# Mutating a minibinder against RimP

The target is ribosome maturation factor RimP from Porphyromonadaceae.

Target sequence: MIDREQIVRIVSDYLSTGETFLVEVAIHPGNRILVELDSAQGVCIDECVALSRHIESQVDRDIEDYELEVGSTGLTSPLKVMRQWENCIDSELSVLLTNGMKETGRLITVAPEAIKLEVVRMVKPEGAKRKKPETQELTIVMADIKQAVRII

Starting binder: MEVRRLELEENERYIEAVFSRPGKPDRVNVEFAIQRGGGPPSFSSSRLRLSDEELRSLSDEELREIARDFVRSR

This is the structural model for those sequences.
């Protein structure tokens, strides 16, 4: 049986010093191994090929056959690991909360426990005829986030 | 060792399929590089069970259809 943790170790060791990092390893029915990568500069096809060949050198198909796919996250794919969050600082995010509410704004800081998001609200100052934009900083507990995606 | 290399397009994706041997005479590896405009790259590999004779008897277009079927199944 193909062991997900074995694949994670192989990939993590291979990527240990570069800007490309592992986002996820999944094993689907039929021994289909999916390895998802990301990078601040983007992942190119040559990197996917090189990692695929490295995995094949460490995991013998003659013992147990498998399909292997190595690919990059899409620009609008949900964020899954801390380095993706860190790479999104100063980027516009759409953040879906566990209560169903959605916040959109610029990511200011990220920590394991919480993020800070800069949002712009249209507010009406006392005595004004028109609403004006006001920048507000929201702190959102990471546990309250159901999903976050980059906008644009 | 690379045996046949083909280029094709499926659902606005440019795909290069390389049919190569894994070192055993009765098997051919099928490797697919999937890249499309604006989309994330991916590379997939799988094994097909084809003899040398079977591989040689297939035309480029027949091999392209095998590659298309593989991509469509994902």
């Amino acid at each position: 049986m193909i062991d997900r943790e074995q694949i994670v170790r192989i990939v993590s060791d291979y990527l240990s010093t570069g800007e490309t990092f592992l986002v996820e390893v999944a094993i689907h029915p039929g021994n289909r191994i999916l390895v998802e990568l990301d990078s601040a500069q983007g992942v190119c096809i040559d990197e996917c090929v090189a990692l695929s060949r490295h995995i094949e050198s460490q995991v013998d198909r003659d013992i147990e056959d498998y399909e292997l796919e190595v690919g990059s996250t899409g620009l609008t794919s949900p964020l899954k690991v801390m380095r993706q969050w860190e790479n999104c600082i100063d980027s516009e995010l759409s953040v879906l909360l566990t209560n169903g509410m959605k916040e959109t704004g610029r990511l200011i800081t990220v920590a394991p426990e919480a993020i800070k998001l800069e949002v712009v609200r249209m507010v009406k100052p006392e005595g004004a005829k028109r609403k004006k934009p006001e920048t507000q900083e929201l702190t959102i507990v990471m546990a309250d986030i159901k999903q976050a995606v980059r906008i644009i | 060792m690379e045996v046949r290399r083909l280029e094709l397009e499926e659902n606005e994706r440019y795909i290069e399929a390389v049919f190569s041997r894994p070192g055993k005479p009765d098997r051919v590896n099928v490797e697919f590089a999937i890249q499309r405009g604006g989309g994330p790259p991916s590379f997939s590999s799988s094994r097909l069970r084809l003899s040398d004779e079977e591989l040689r008897s297939l035309s480029d277009e027949e091999l392209r259809e095998i590659a298309r079927d593989f991509v469509r199944s994902r």

All structures and binding changes here are computed predictions, not measurements.

## The binder's pairing strand

The first step is S45D+F70M. Binder S45 hydrogen-bonds to target E56 and R61 and pairs with the backbone of L68, while binder F70 grazes target E67. Predicted binding is severely impaired. The model cannot place this variant reliably, so there are no new contacts to read. An aspartate beside target E56 may be repelled, though F70M could also contribute.

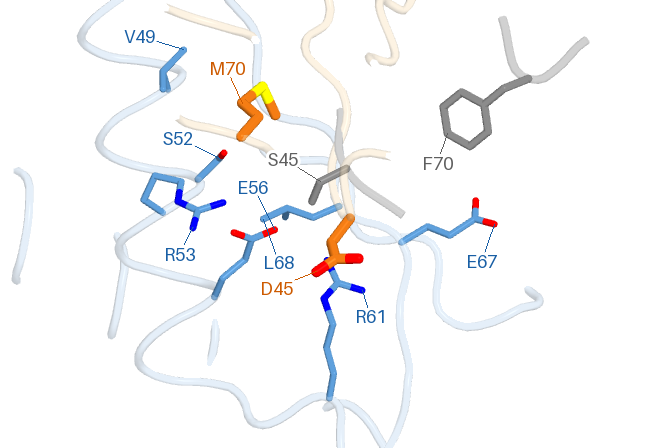
S45D+F70M near target E56, R61, E67 and L68, with old side chains gray, new ones orange and target residues blue. Here and below, any dashes link polar atoms that lie close in one sampled model; a bond that most other predictions lack is treated as absent in the text.

Next is Q35H+S46K. Binder Q35 brushes target I45, and binder S46 rests against target E67. With these in place, the binder is expected to bind better. H35 still only brushes I45, but K46 adds a salt bridge to E67, the likelier source of the gain. This design becomes the parent.

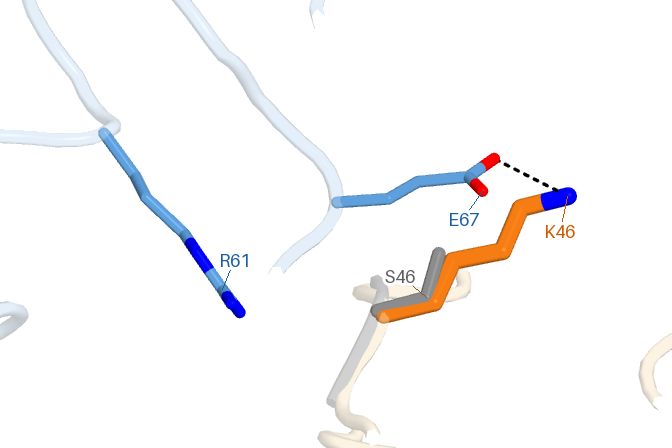
S46K beside target R61 and E67.

P41V+F43V changes a proline lying against target C44, I45 and S72, and a ring covering C48, V49 and S52 on the target's helix. Computed binding is essentially unaltered, and the parent stays. Both valines keep the backbone pairing. Contact with target C44 and S52 is lost, but binder V41 adds a hydrogen bond with target S72, which may compensate.

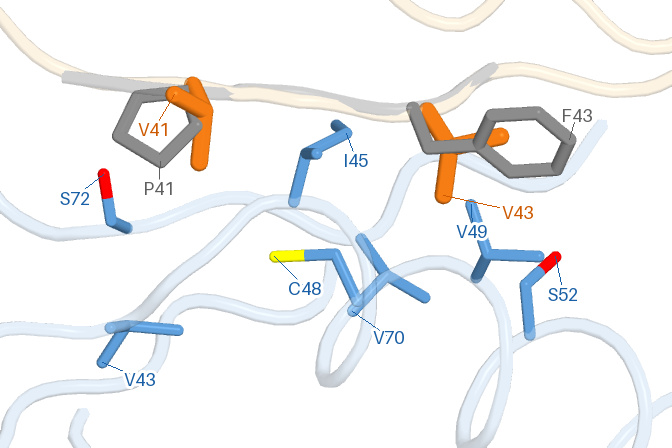
P41V+F43V with target I45, C48, V49, S52 and S72.

## Facing the target's helix

In E10R+E31I, binder E10 has no steady partner, whereas E31 forms a salt bridge with target R53. The variant is predicted to grip far more loosely than the parent. Neither new residue engages the target, and binder A33 leaves target I45. Losing the charge pair is the simplest explanation.

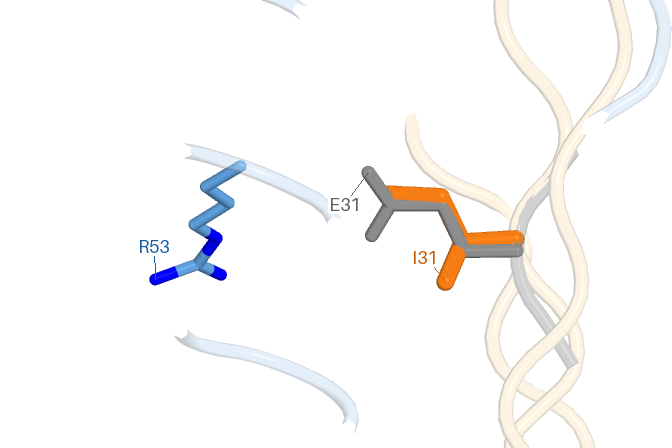
E31I opposite target R53.

R27V+E31Q alters the same glutamate, along with an arginine that skims target D62. The modelled result is a large loss relative to the parent. Binder Q31 contacts target V49 and hydrogen-bonds to S52, but the pose shifts and binder K46 loses its bridge to E67. Since glutamine keeps glutamate's shape, the charge probably matters, although E31 is never mutated alone.

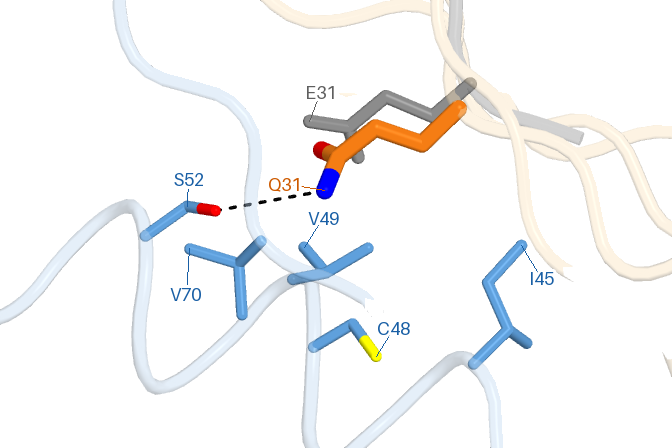
E31Q near target V49 and S52, with the old binder laid onto the new pose.

## Along the strand and its flanking loops

K24R+P40T+P41V replaces a lysine bridging to target D62 and adjacent prolines, P40 against target S72, T73 and G74, and P41 against C44, I45 and S72. Predicted binding is improved, and all three mutations carry forward. Binder R24 keeps the bridge, T40 touches only lightly, and V41 holds C44 and I45 while adding a backbone hydrogen bond to S72. Binder R36 also reaches target E69. Valine has the amide hydrogen that proline lacks, which plausibly helps, though the credit cannot be divided.

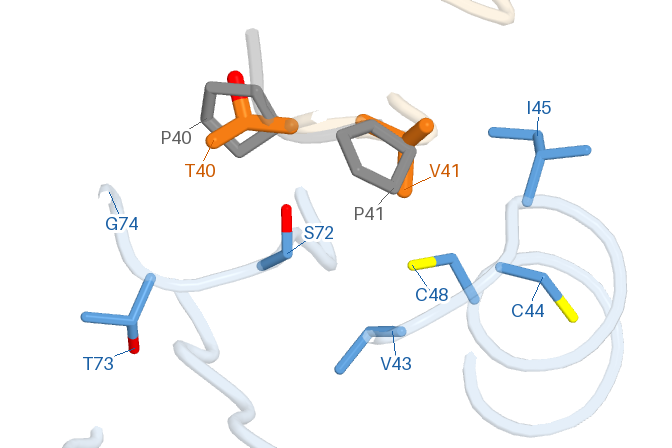
P40T+P41V against target C44, I45, S72, T73 and G74.

F43V+S45T exchanges the ring over target C48, V49 and S52 and the serine bonded to E56 and R61. With this pair in place, the binder is expected to bind worse. Binder V43 trades target S52 for I45, and binder T45 keeps a bond to R61 but loses E56. Either the smaller hydrophobic surface or threonine's extra methyl could be responsible.

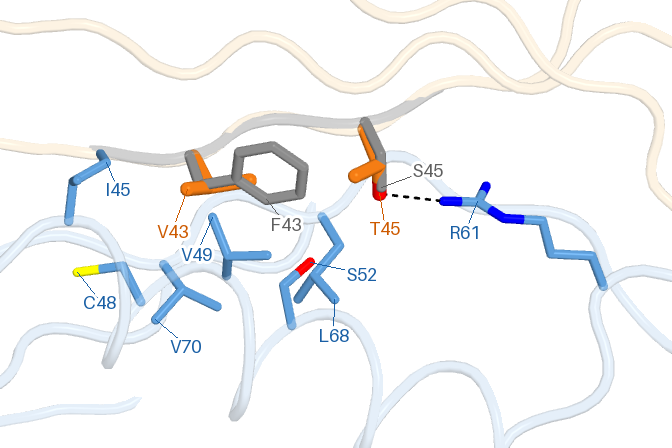
F43V+S45T with target I45, C48, V49, S52 and R61.

In S42K+S45I, binder S42 starts against target E69, and S45 is bonded to target E56 and R61. Computed binding is weaker. The lysine forms a salt bridge with E69, but binder R36 loses its own. The isoleucine leans on E56 without any side-chain hydrogen bond, so a nonpolar group in this polar site is the likely cost.

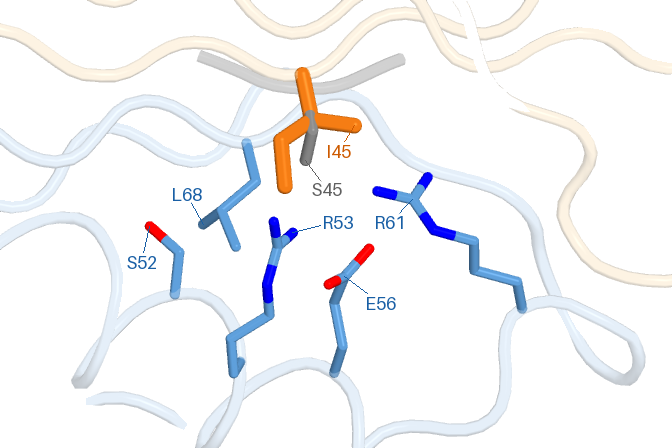
S45I among target E56, R61 and L68.

## Around the target's acidic residues

R47M+F70P removes an arginine that lies along target R61 and bridges to D62, and a phenylalanine resting on target E67. The binder is predicted to hold on far more loosely. M47 finds no steady partner. Binder P70 and V71 pick up target R32, but the salt bridges of binder R24 and R36 disappear, as does the bond from S45 to target E56. Both the missing charge and a proline in the binder's helix are plausible causes.

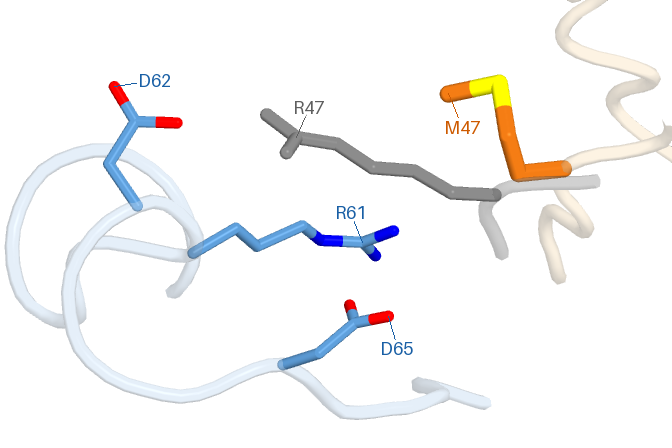
R47M near target R61, D62 and D65.

I34V+F43I+R47D changes that arginine again, with the ring on the target's helix and binder I34, which makes no steady contact. The computed result is a large loss. Binder I43 meets target C48, V49 and V70 but not S52, and V34 stays unengaged. Binder D47 bridges to target R61 instead of D62 and sits near D65, where repulsion may add to the cost of losing the ring.

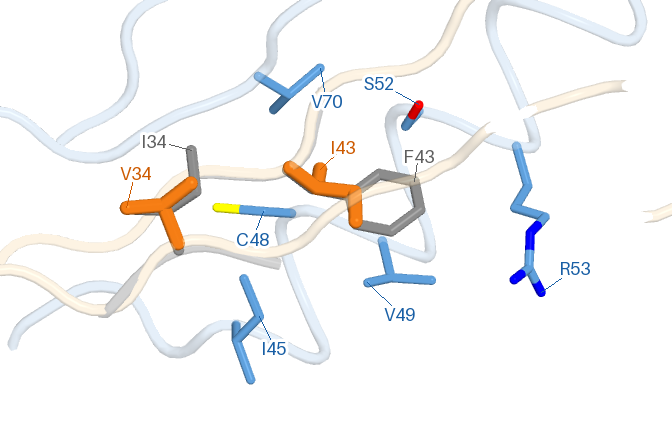
I34V+F43I with target C48, V49, S52 and V70.

In I34P+R36Y+F70M, binder I34 is off the interface, R36 bridges to target E69, and F70 lies against target E67. Modelled binding is greatly impaired. None of the new residues holds the target, and contacts from binder A33, V41 and R74 are lost too. Such scattered damage suggests that proline distorts its strand, though the other mutations may share the blame.

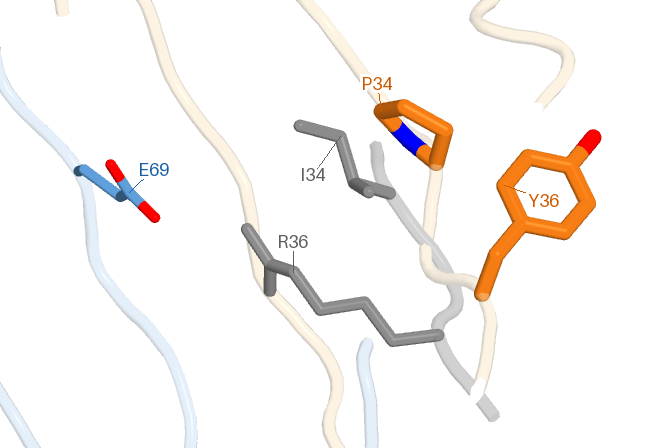
I34P+R36Y with target E69.

T40F+K46F replaces a threonine skimming target S72 through G74 and the lysine paired with target E67. With both rings in place, the binder is expected to bind better, and this becomes the parent. Binder F40 only grazes S72, while F46 lies against E67 with no charge pair. At target E69, binder S42 gains a hydrogen bond and R36 loses its bridge. The contacts do not readily explain the gain; perhaps the rings cover more surface or favor the strand conformation.

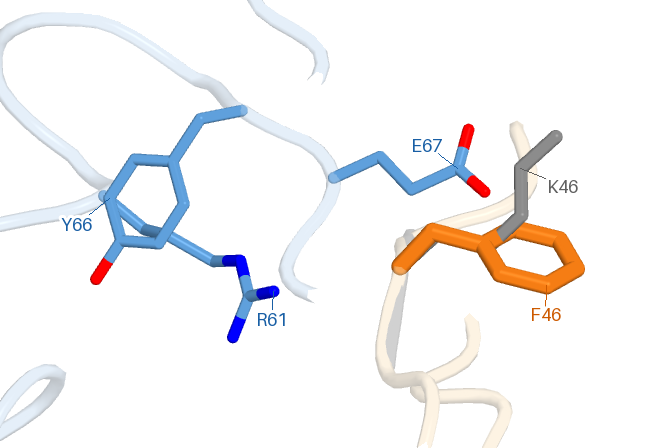
K46F beside target R61, Y66 and E67.

## The hydrophobic patch and its surroundings

F43V+R47W changes the ring on target C48, V49 and S52 and the arginine paired with target D62. Computed binding is much weaker. The valine again reaches target I45 rather than S52, and binder V41 loses target C44. The tryptophan lies against R61 and D62 but cannot form a salt bridge. Poorer packing and lost charge may both count.

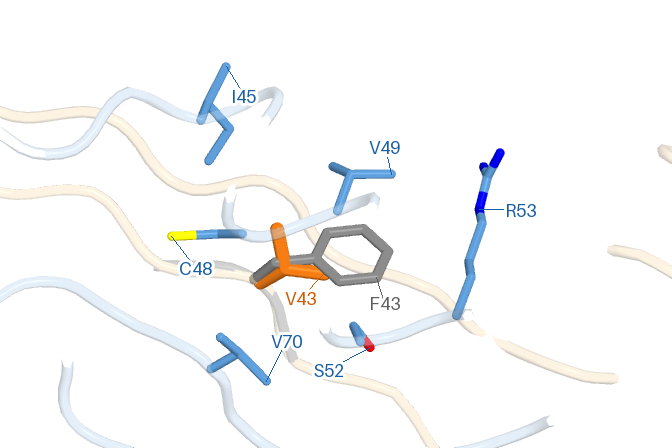
F43V facing target I45, C48, V49 and S52.

F43V+F46K+R47W repeats those mutations and returns binder F46, which rests on target E67, to lysine. The predicted grip is far looser than the parent's. The bridge to E67 comes back, but the valine and tryptophan sit as in the previous step, so it apparently cannot make up for them.

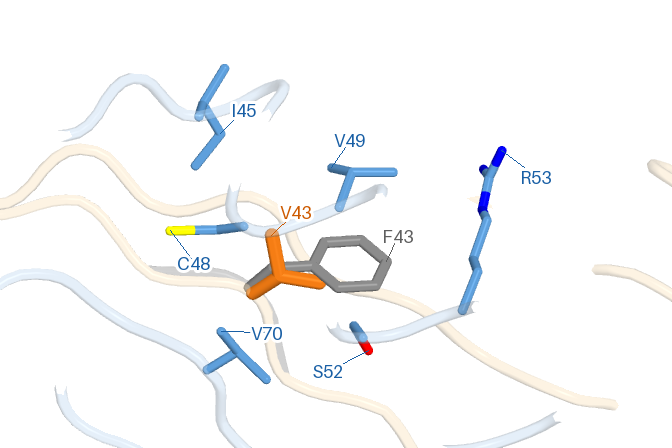
F43V near target C48, V49, S52 and V70.

In V41F+R74Q, binder V41 nestles among target V43, C44 and I45, and the terminal R74 bridges to target E67 near R32. The modelled result is a large loss. Of that hydrophobic cluster, F41 keeps only I45, which binder H35 no longer touches, and Q74 merely brushes target E69. The ring is probably too bulky, though the lost bridge is another candidate.

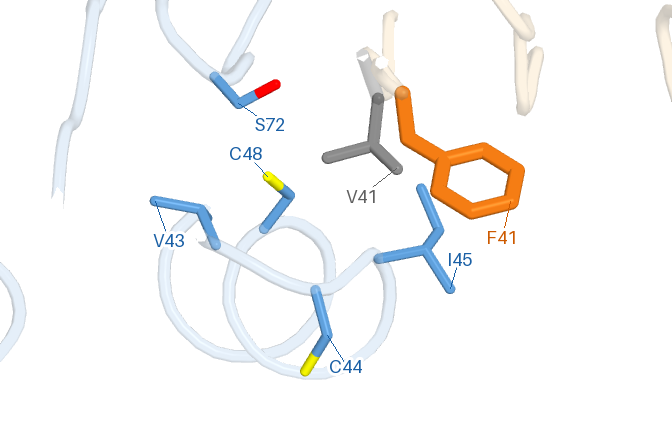
V41F with target V43, C44, I45 and S72.

F43V+F46K replaces the rings on the target's helix and on target E67, leaving binder R47 alone. Predicted binding is severely impaired. K46 regains its bridge, but the new valine misses target S52 and binder V41 loses target C44. A large loss therefore does not require R47W. One or both rings seem important here, even though F43V was tolerated earlier alongside P41V.

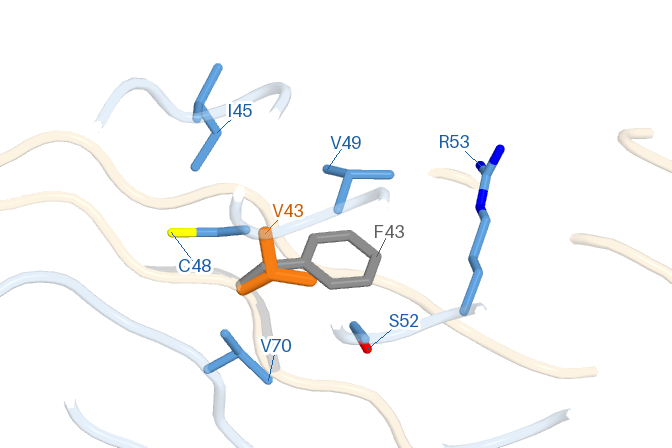
F43V beside target I45, C48, V49 and S52.

## From one end of the interface to the other

R24K+F70N alters the binder's loop arginine, bridged to target D62, and a phenylalanine that now only grazes target E67. This variant is expected to bind worse. K24 scarcely reaches D62, and N70 stays marginal. Lysine did form that bridge in the starting design, so arginine may simply hold it more reliably, or F70 may support the binder's own fold.

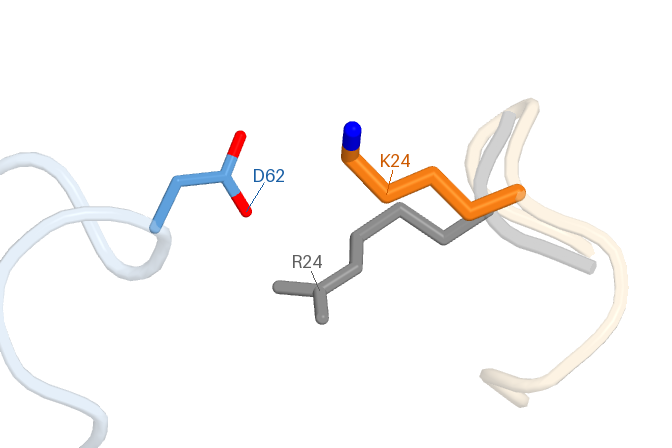
R24K opposite target D62.

In G38F+V41W+R74K, binder G38 skims target L75, V41 sits among target V43, C44 and I45, and R74 pairs with target E67. Computed binding is much weaker. F38 finds no steady partner, and K74 bridges to target E69 instead. W41 loses V43, C44 and a hydrogen bond to target S72. As with F41, excess bulk is a likely cause, although R74 changes in both steps.

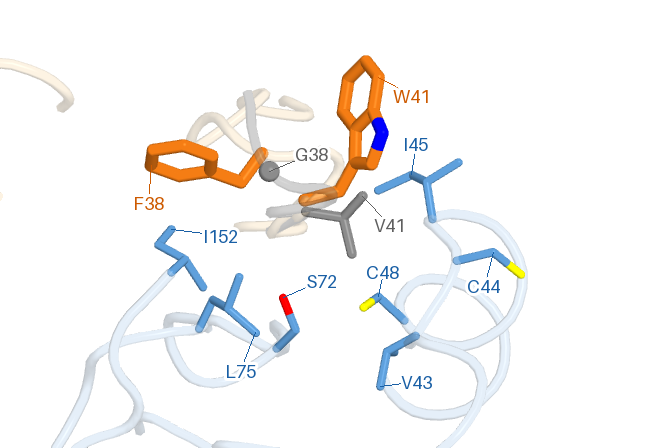
G38F+V41W with target V43, C44, I45, S72 and L75.

F40N+F43L+R47F changes the residues brushing target S72, covering the target's helix and bridging to target D62. The binder is predicted to grip more loosely than the parent. N40 gains hydrogen bonds to S72, but L43 keeps only V49 on the helix, and F47 touches target R61 without the D62 bridge. The new polar bonds apparently do not repay those losses.

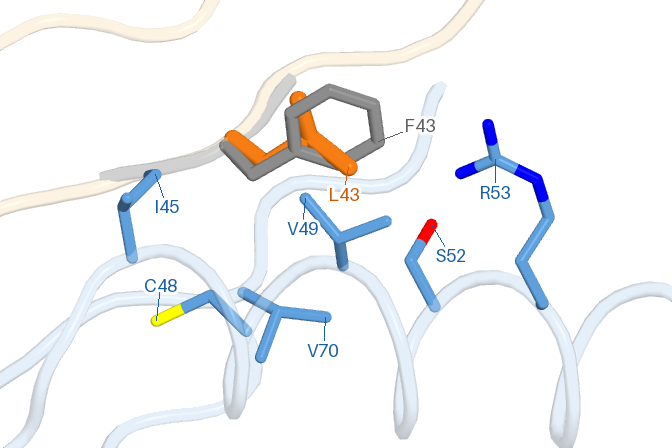
F43L facing target C48, V49 and S52.

## The whole interface

The best design is the parent produced by T40F+K46F: MEVRRLELEENERYIEAVFSRPGRPDRVNVEFAIHRGGGFVSFSSFRLRLSDEELRSLSDEELREIARDFVRSR

Relative to the start it carries K24R+Q35H+P40F+P41V+S46F. It is predicted to bind far better, with a confidently modelled interface.

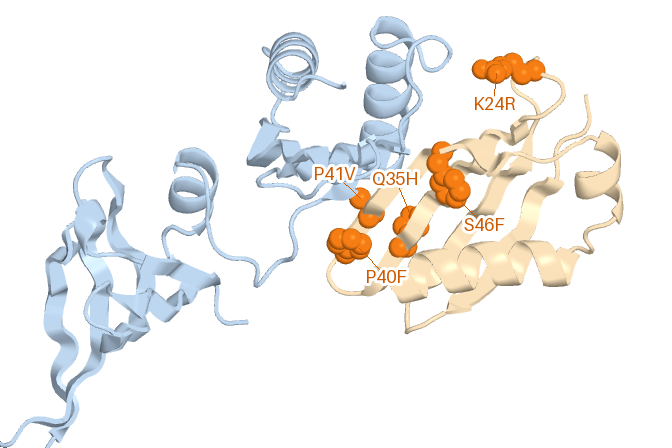
The final complex, with the target pale blue, the binder pale orange and side chains that differ from the start as orange spheres.

The predictions favor a binder strand whose residues 41, 43 and 45 pair with the backbone of target S72, V70 and L68. Because mutations always come in groups, the side-chain preferences are inferences. Position 41 suits a compact valine against target V43, C44 and I45. Position 43 suits a phenylalanine spanning target C48, V49 and S52, and position 45 a serine bonded to target E56 and R61. Binder A33 and H35 add cover over target I45, and phenylalanines at 40 and 46 are favored as a pair.

Around that strand, the models favor complementary charges: binder E31 opposite target R53, binder R24 and R47 at target D62, and binder R74 at target E67. They disfavor large rings at 41, smaller aliphatic residues at 43 in most settings, replacing S45, neutralizing E31 or R47, and prolines at 34 or 70. A new salt bridge is no guarantee of better predicted binding when packing or hydrogen bonds along the strand are lost with it.